# Mutational analysis of a minibinder against a GrpB domain

The target is the GrpB domain of a predicted nucleotidyltransferase (UPF0157 family) from Bhargavaea.

Target sequence: MRNLEMVAYRREWATEFKETARKLKKILGENLTDIHHIGSTSIPGMAAKPVIDILVEVRDIGELETFNHQMELEGFVARGEHGVPGRRYFVRAEGNVHTHHVHMFANGSDQVKRHLAFRDYLRKHPVEAERYRSLKMRIAEEGVKDVKLYQERKAPLIRELQESAEKWMEARNAKTP

Starting binder sequence: QFTLEDLKEKLKEIKEAYDKYKKDMSNEENLDKVFELFEEFVEILEEIDEDEKEEAEELYKQVLNIAFQLQLEEY

The predicted pose of the binder on its target:
Amino acid sequence: MRNLEMVAYRREWATEFKETARKLKKILGENLTDIHHIGSTSIPGMAAKPVIDILVEVRDIGELETFNHQMELEGFVARGEHGVPGRRYFVRAEGNVHTHHVHMFANGSDQVKRHLAFRDYLRKHPVEAERYRSLKMRIAEEGVKDVKLYQERKAPLIRELQESAEKWMEARNAKTP
Amino acid sequence: QFTLEDLKEKLKEIKEAYDKYKKDMSNEENLDKVFELFEEFVEILEEIDEDEKEEAEELYKQVLNIAFQLQLEEY
């Protein structure tokens, strides 16, 4: 799971998200208030590790542990907050290979807003998305296999893009009272 | 008893720990320290007086921004 695998964008990722979203809606029922495809696989044309990142908004984050068994029956292993306050994190894997990461937060939380701002910014700014894609492909072409080294090599650009995305979203909110 | 100044000091500790982690992201002890400080911040936040709650939440948004940056850096 620490070995880097970078692949070109696959249109099937949107379908995989939708199929998984249906399962999560059935498991969580009325506690699920919204569900989003996030991460690099949600950005058309973006190179990515082939892991589907899913953001779930829930009505009552404090009750999520009661769903852990139902999640596990569908292959989603609960990881608690995994370092991120207010998150419930789940991993689905085939053997040692992660296929899905599910991030659950209280509906309307700042984390939800930040994730969506970052995703939407890259969707709307193809030059910036290409900067990110090119860096990721360069790191992979240099033979980097260590996920931590990959994360370290991309971190300065990620910080820049995140700051740009938040400024962009703030400007949009100022225009739309 | 906890005050808004306790939150401000904790946020400074978080920023320093995160900066240290970014300089050597292979050192997972530095990441563990950031996570520990996040927990401490939340514990203080939960005990903040109602009169200071709005300003405390603005400080918490800065913590959440760092937590978000960590998530983005994972992938």

Every structure and binding effect described here is computed rather than measured.

## The binder's first loop and C-terminal region

When K23S/M25L is modeled, the complex with the target is destabilized, so the starting design remains the running best. Binder Met25, in the loop after helix 1, lies against target Gln151 and Glu152, with a backbone hydrogen bond to the latter. Leu25 touches target Lys148 and Glu152 but lacks that bond, while Ser23 gives up a marginal contact with Glu152. Either mutation could be responsible.

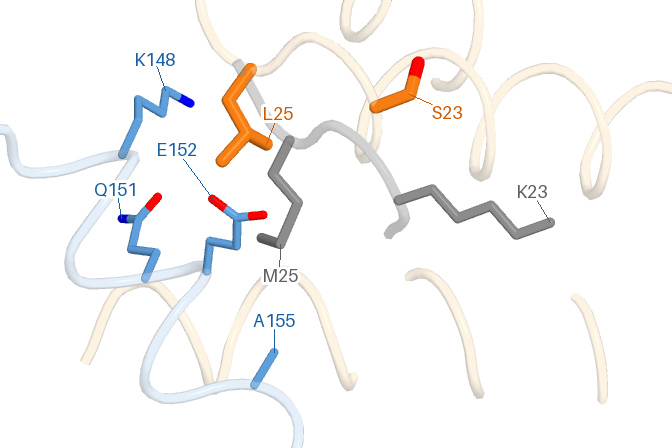
K23S/M25L near target Lys148, Gln151 and Glu152, with old side chains in gray, new ones in orange and target residues in blue. Each close-up shows one of several predicted models, with close polar atoms joined by dashes; the discussion ignores those that don't recur across predictions.

The Q69M/Y75Q variant is predicted to bind more strongly than the running best, and replaces it. On binder helix 3, Met69 trades a hydrogen bond to target Gln162 for packing against Arg159 and Gln162, whose aliphatic stems may suit methionine. The binder's terminal Gln75 keeps a backbone hydrogen bond to target Lys154, and its Gln71 shifts from target Val84 to Arg87 and His103. The gain cannot be assigned to one mutation.

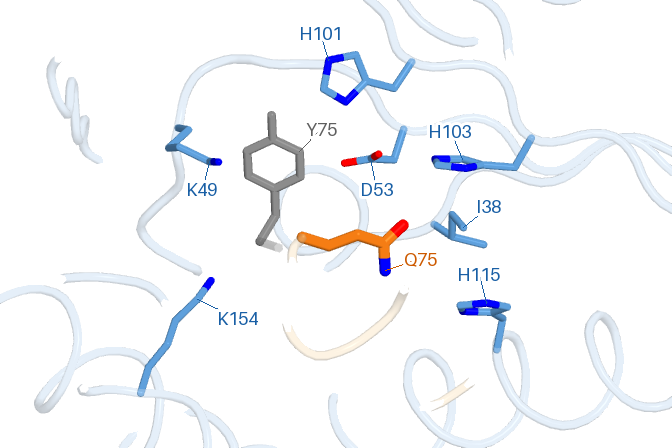
Y75Q near target Asp53, His103, His115 and Lys154.

For M69G/Q75R, the prediction is a large regression from the running best. The variant cannot be placed reliably on the target, so its contacts are unknown. Glycine removes the side chain that meets target Arg159 and Gln162 and may loosen helix 3, while arginine may be repelled near target Lys154.

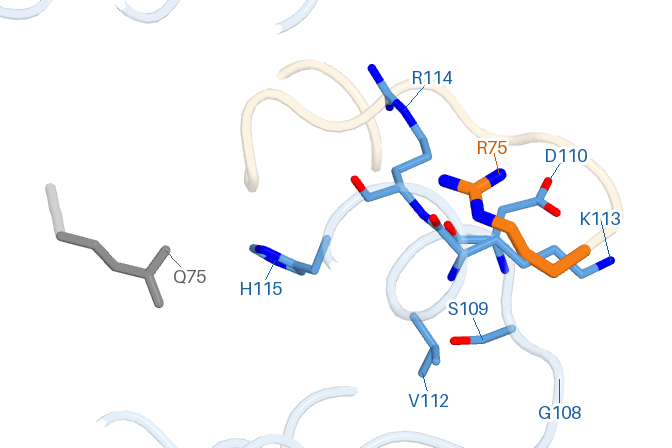
Q75R overlaid on the earlier design's pose, with target Asp110, Lys113 and Arg114.

As a result of S26T/A67V, predicted affinity decreases sharply. Binder loop residue 26 only grazes the target in either form, and residue 67 on helix 3 rests against target Val84 in both. Binder Gln71 exchanges packing with target His103 for Val84. These small changes do not explain so large a loss, although β-branched valine is generally less suited to a helix than alanine.

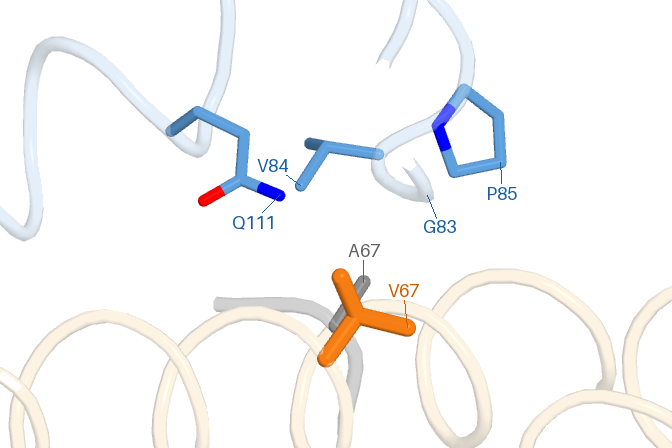
A67V near target Gly83, Val84 and Pro85.

Q75I is expected to leave binding about as it is, and is not carried forward. The binder's terminal residue loses its backbone hydrogen bond to target Lys154 and instead leans on target Asp53 and His103. The new packing may offset the lost bond.

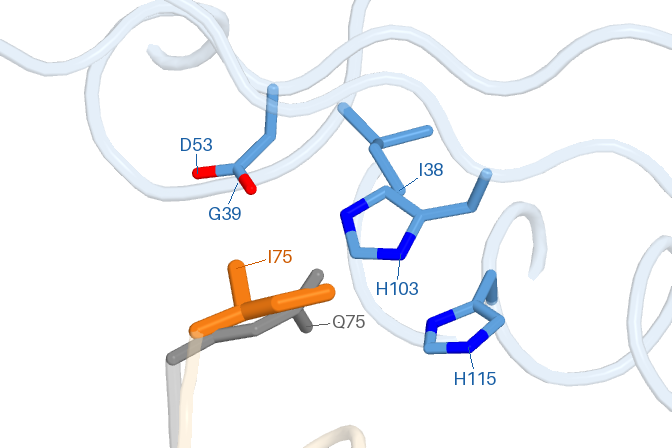
Q75I near target Ile38, Asp53 and His103.

When Q75H is modeled, the complex is destabilized. Binder His75 keeps the backbone bond to target Lys154 and adds a hydrogen bond to target Asp53, but binder Gln71 loses its hydrogen bonds to target His103 and His115. The ring may therefore gain its contact at the cost of leaving a polar neighbor unsatisfied.

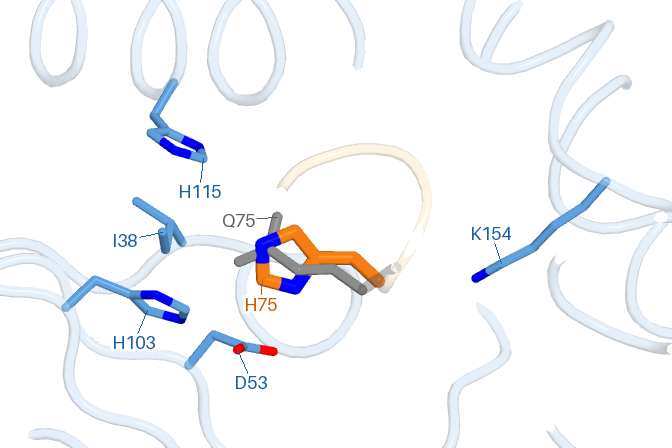
Q75H near target Asp53, His103 and His115.

## Helix 3 and the interface rim

The Y18F/N65K variant is predicted to bind on par with the running best, which stays unchanged. On binder helix 3, Lys65 replaces a hydrogen bond to target Arg114 with packing there and a salt bridge to target Glu166, possibly an even exchange. On helix 1, Phe18 loses only a faint contact with target Arg159.

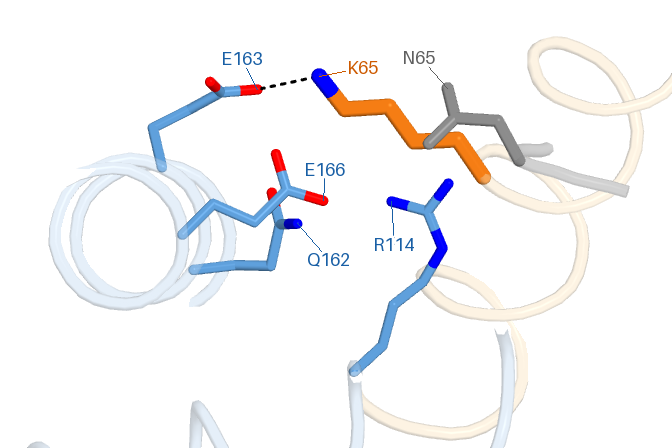
N65K near target Arg114 and Glu166.

For S26Y/N65L, the prediction is essentially no change from the running best, and neither mutation is kept. Binder Tyr26 reaches target Asp146 and Lys148, hydrogen-bonding to the aspartate, while binder Met25 loses its backbone bond to target Glu152. Leu65 touches target Arg114 without asparagine's hydrogen bond. Gains and losses may cancel.

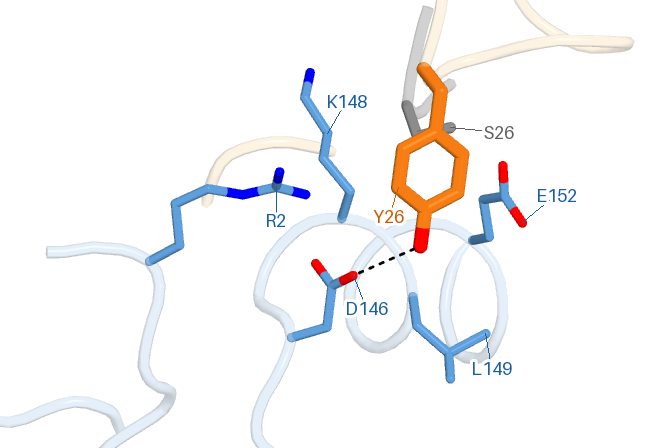
S26Y near target Asp146, Lys148 and Glu152.

With L72I/E73A, computed affinity holds, and the running best stands. Binder Ile72 retains leucine's hydrophobic contacts with target Phe118 and Ile158 but no longer reaches Gln162. Ala73 gives up packing with target Ala155 and a salt bridge to Arg159, and gains a backbone hydrogen bond to Lys154. That salt bridge appears dispensable.

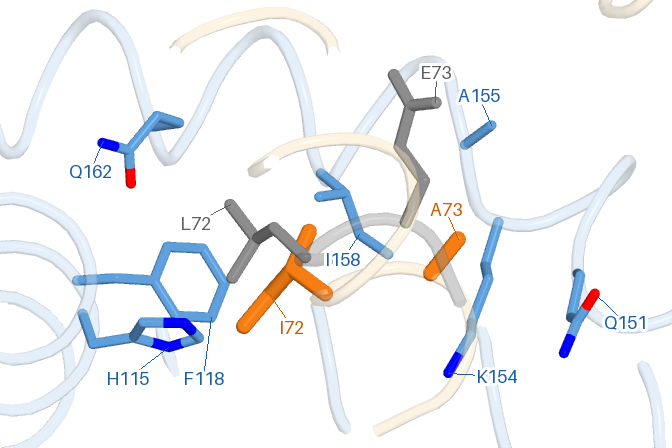
L72I/E73A near target Phe118, Lys154, Ala155 and Ile158.

E73L is expected to leave binding much the same, and is not adopted. Binder Leu73 also forfeits the salt bridge to target Arg159, but sits against Ala155 and Ile158 and forms a backbone bond to Lys154. Nonpolar contact with this target helix seems able to stand in for the charge pair.

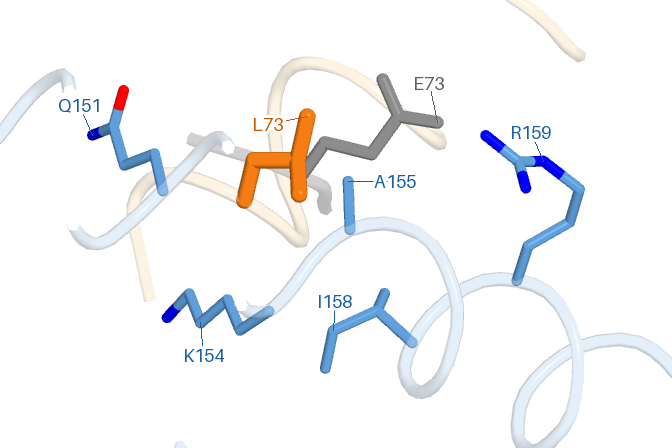
E73L near target Ala155, Ile158 and Arg159.

When L64Y is modeled, the complex is strongly destabilized. Leu64, on binder helix 3, rests against target Pro85, whereas Tyr64 meets target Gln111 through packing and a backbone hydrogen bond. The contacts alone do not account for the size of the loss, but the rigid ring may be too bulky for this site.

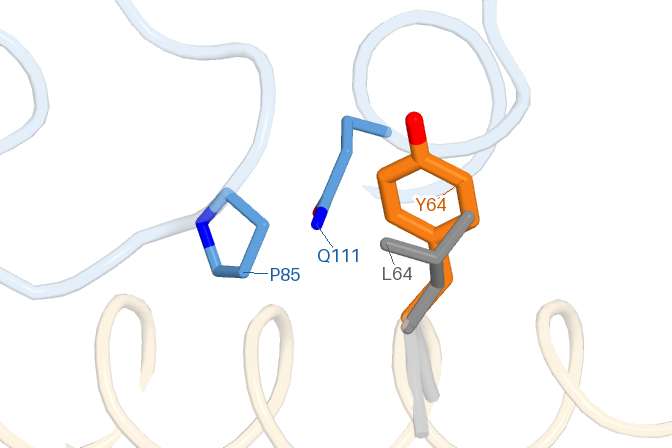
L64Y near target Pro85 and Gln111.

## The surfaces around target His115 and Arg159

The K22Y/Q71M variant is predicted to bind more strongly than the running best, and both mutations are carried forward. On binder helix 1, Tyr22 removes a positive charge beside target Arg159 and lies across Ala155, Pro156 and Arg159. On helix 3, Met71 gives up hydrogen bonds to target His103 and His115 and settles among Val84, Arg87, Phe105 and His115. Relief of repulsion and better hydrophobic packing are both plausible causes, and the trial does not separate them.

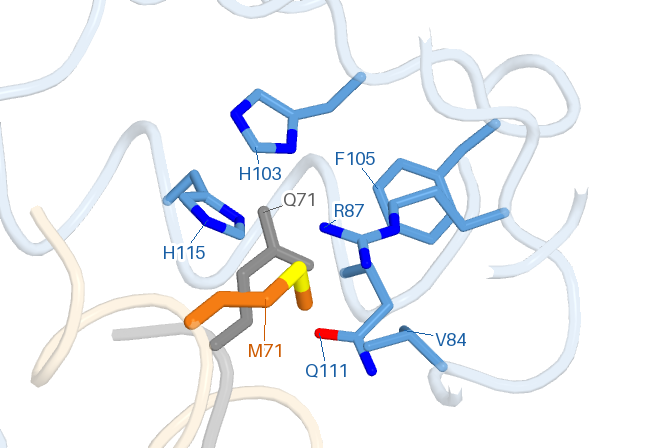
Q71M near target Val84, Arg87, Phe105 and His115.

For E73Y, the prediction is an improvement, making this variant the running best. Binder Glu73 has by now lost its salt bridge and only brushes the target. Tyr73 covers target Ala155, Ile158 and Arg159, and binder Gln75 gains backbone hydrogen bonding with target Ser40. The ring probably spans this helical surface better than alanine or leucine, although those were tried in an earlier background.

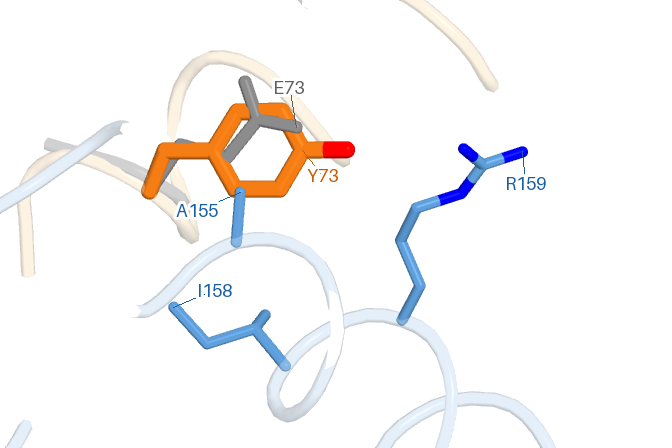
E73Y near target Ala155, Ile158 and Arg159.

With D24R/F68N, predicted affinity holds, and the running best is retained. Arg24 removes a negative charge from the binder loop near target Glu152 but scarcely contacts that residue. On helix 3, Asn68 keeps phenylalanine's contacts with target Arg114 and His115 and loses Gln162. Either the ring is dispensable or the loop mutation compensates for it.

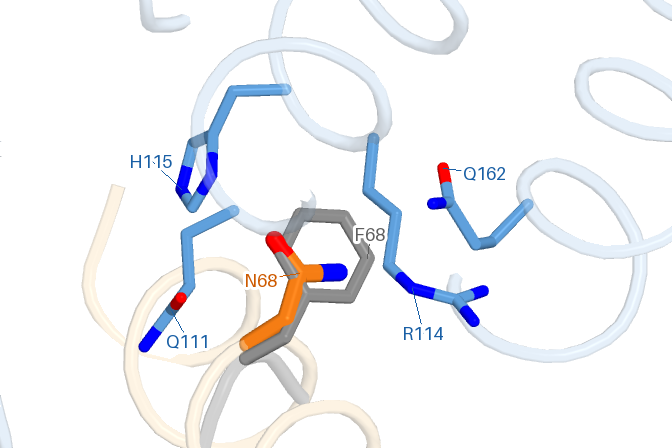
F68N near target Arg114, His115 and Gln162.

K23D/F68E is expected to weaken binding greatly. No dependable bound arrangement emerges, so any explanation is tentative. Binder Lys23 only skims target Glu152, but aspartate there could be repelled by it. Glu68 puts a charge where phenylalanine fits against target Arg114, His115 and Gln162, and may be costlier to bury than neutral asparagine.

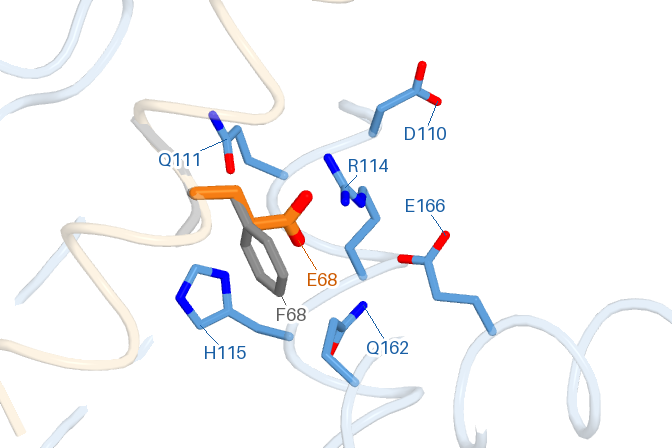
F68E overlaid on the earlier design's pose, with target Arg114, His115 and Gln162.

When M69L is modeled, the complex is essentially unaffected, and methionine stays. Binder Leu69 keeps the contact with target Gln162 but loses Arg159, which suggests that methionine's longer reach adds little in this background.

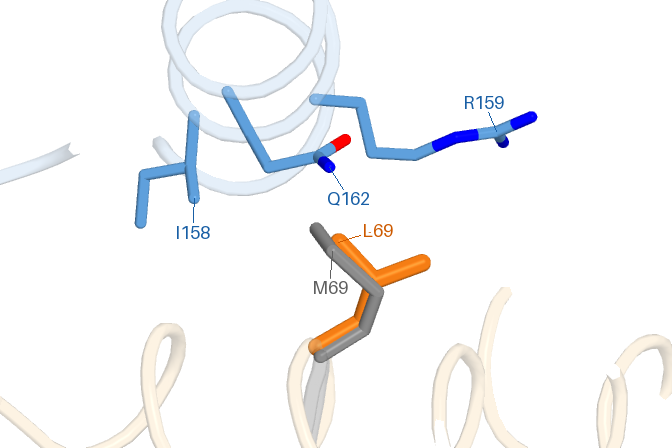
M69L near target Ile158, Arg159 and Gln162.

The L64E/Q75L variant is predicted to bind on par with the running best, and is not kept. Binder Glu64 preserves the backbone hydrogen bond that Leu64 now makes to target Gln111. Leu75 loses a hydrogen bond to target His115 and adds packing with Ile38, while retaining the Asp53 contact and backbone bonding to Ser40. Reliance on backbone contacts may explain the tolerance at both sites.

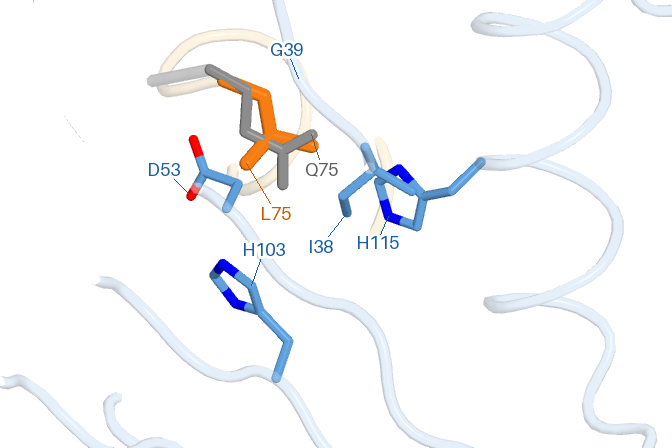
Q75L near target Ile38, Asp53 and His115.

## What the target wants from a binder

The best design overall carries K22Y/Q69M/Q71M/E73Y/Y75Q. It is predicted to bind far better than the starting design, and its interface is modeled with confidence.

Final binder sequence: QFTLEDLKEKLKEIKEAYDKYYKDMSNEENLDKVFELFEEFVEILEEIDEDEKEEAEELYKQVLNIAFMLMLYEQ

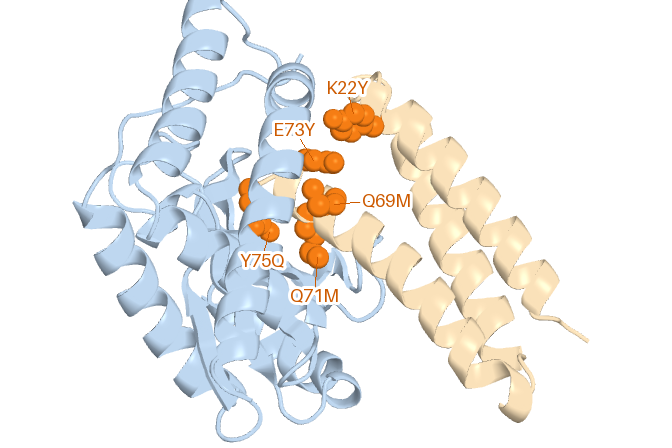
The whole final complex, with the target in pale blue, the binder in pale orange and side chains that differ from the start as orange spheres.

The predictions favor an interface carried by largely nonpolar side chains on binder helix 3. Tyrosine at 73, against target Ala155, Ile158 and Arg159, is the only gain traced to a single mutation. Position 72 suits leucine or isoleucine against target Phe118 and Ile158, and position 69 suits methionine or leucine beside target Gln162. Position 68 accepts phenylalanine, and possibly asparagine, against target Arg114 and His115. Met71, near target Val84 and Phe105, is favored together with Tyr22 on helix 1, which replaces a lysine facing target Arg159.

Binder Phe35, Phe38 and Val42 add contacts from helix 2 to target Gly83 and Pro85, though no trial tests them. Binder position 65 appears tolerant, and position 75 accepts glutamine or an aliphatic residue. Added salt bridges and hydrogen bonds at the rim bring no clear predicted gain in the combinations tried.

The predictions argue against tyrosine at binder position 64 and histidine at 75. They also disfavor K23S/M25L and, more strongly, M69G/Q75R, S26T/A67V and K23D/F68E. Although these pairs are not separated, the cautious course is to keep Met25 and Ala67, and to avoid glycine at 69, arginine at 75 and an acidic residue at 68.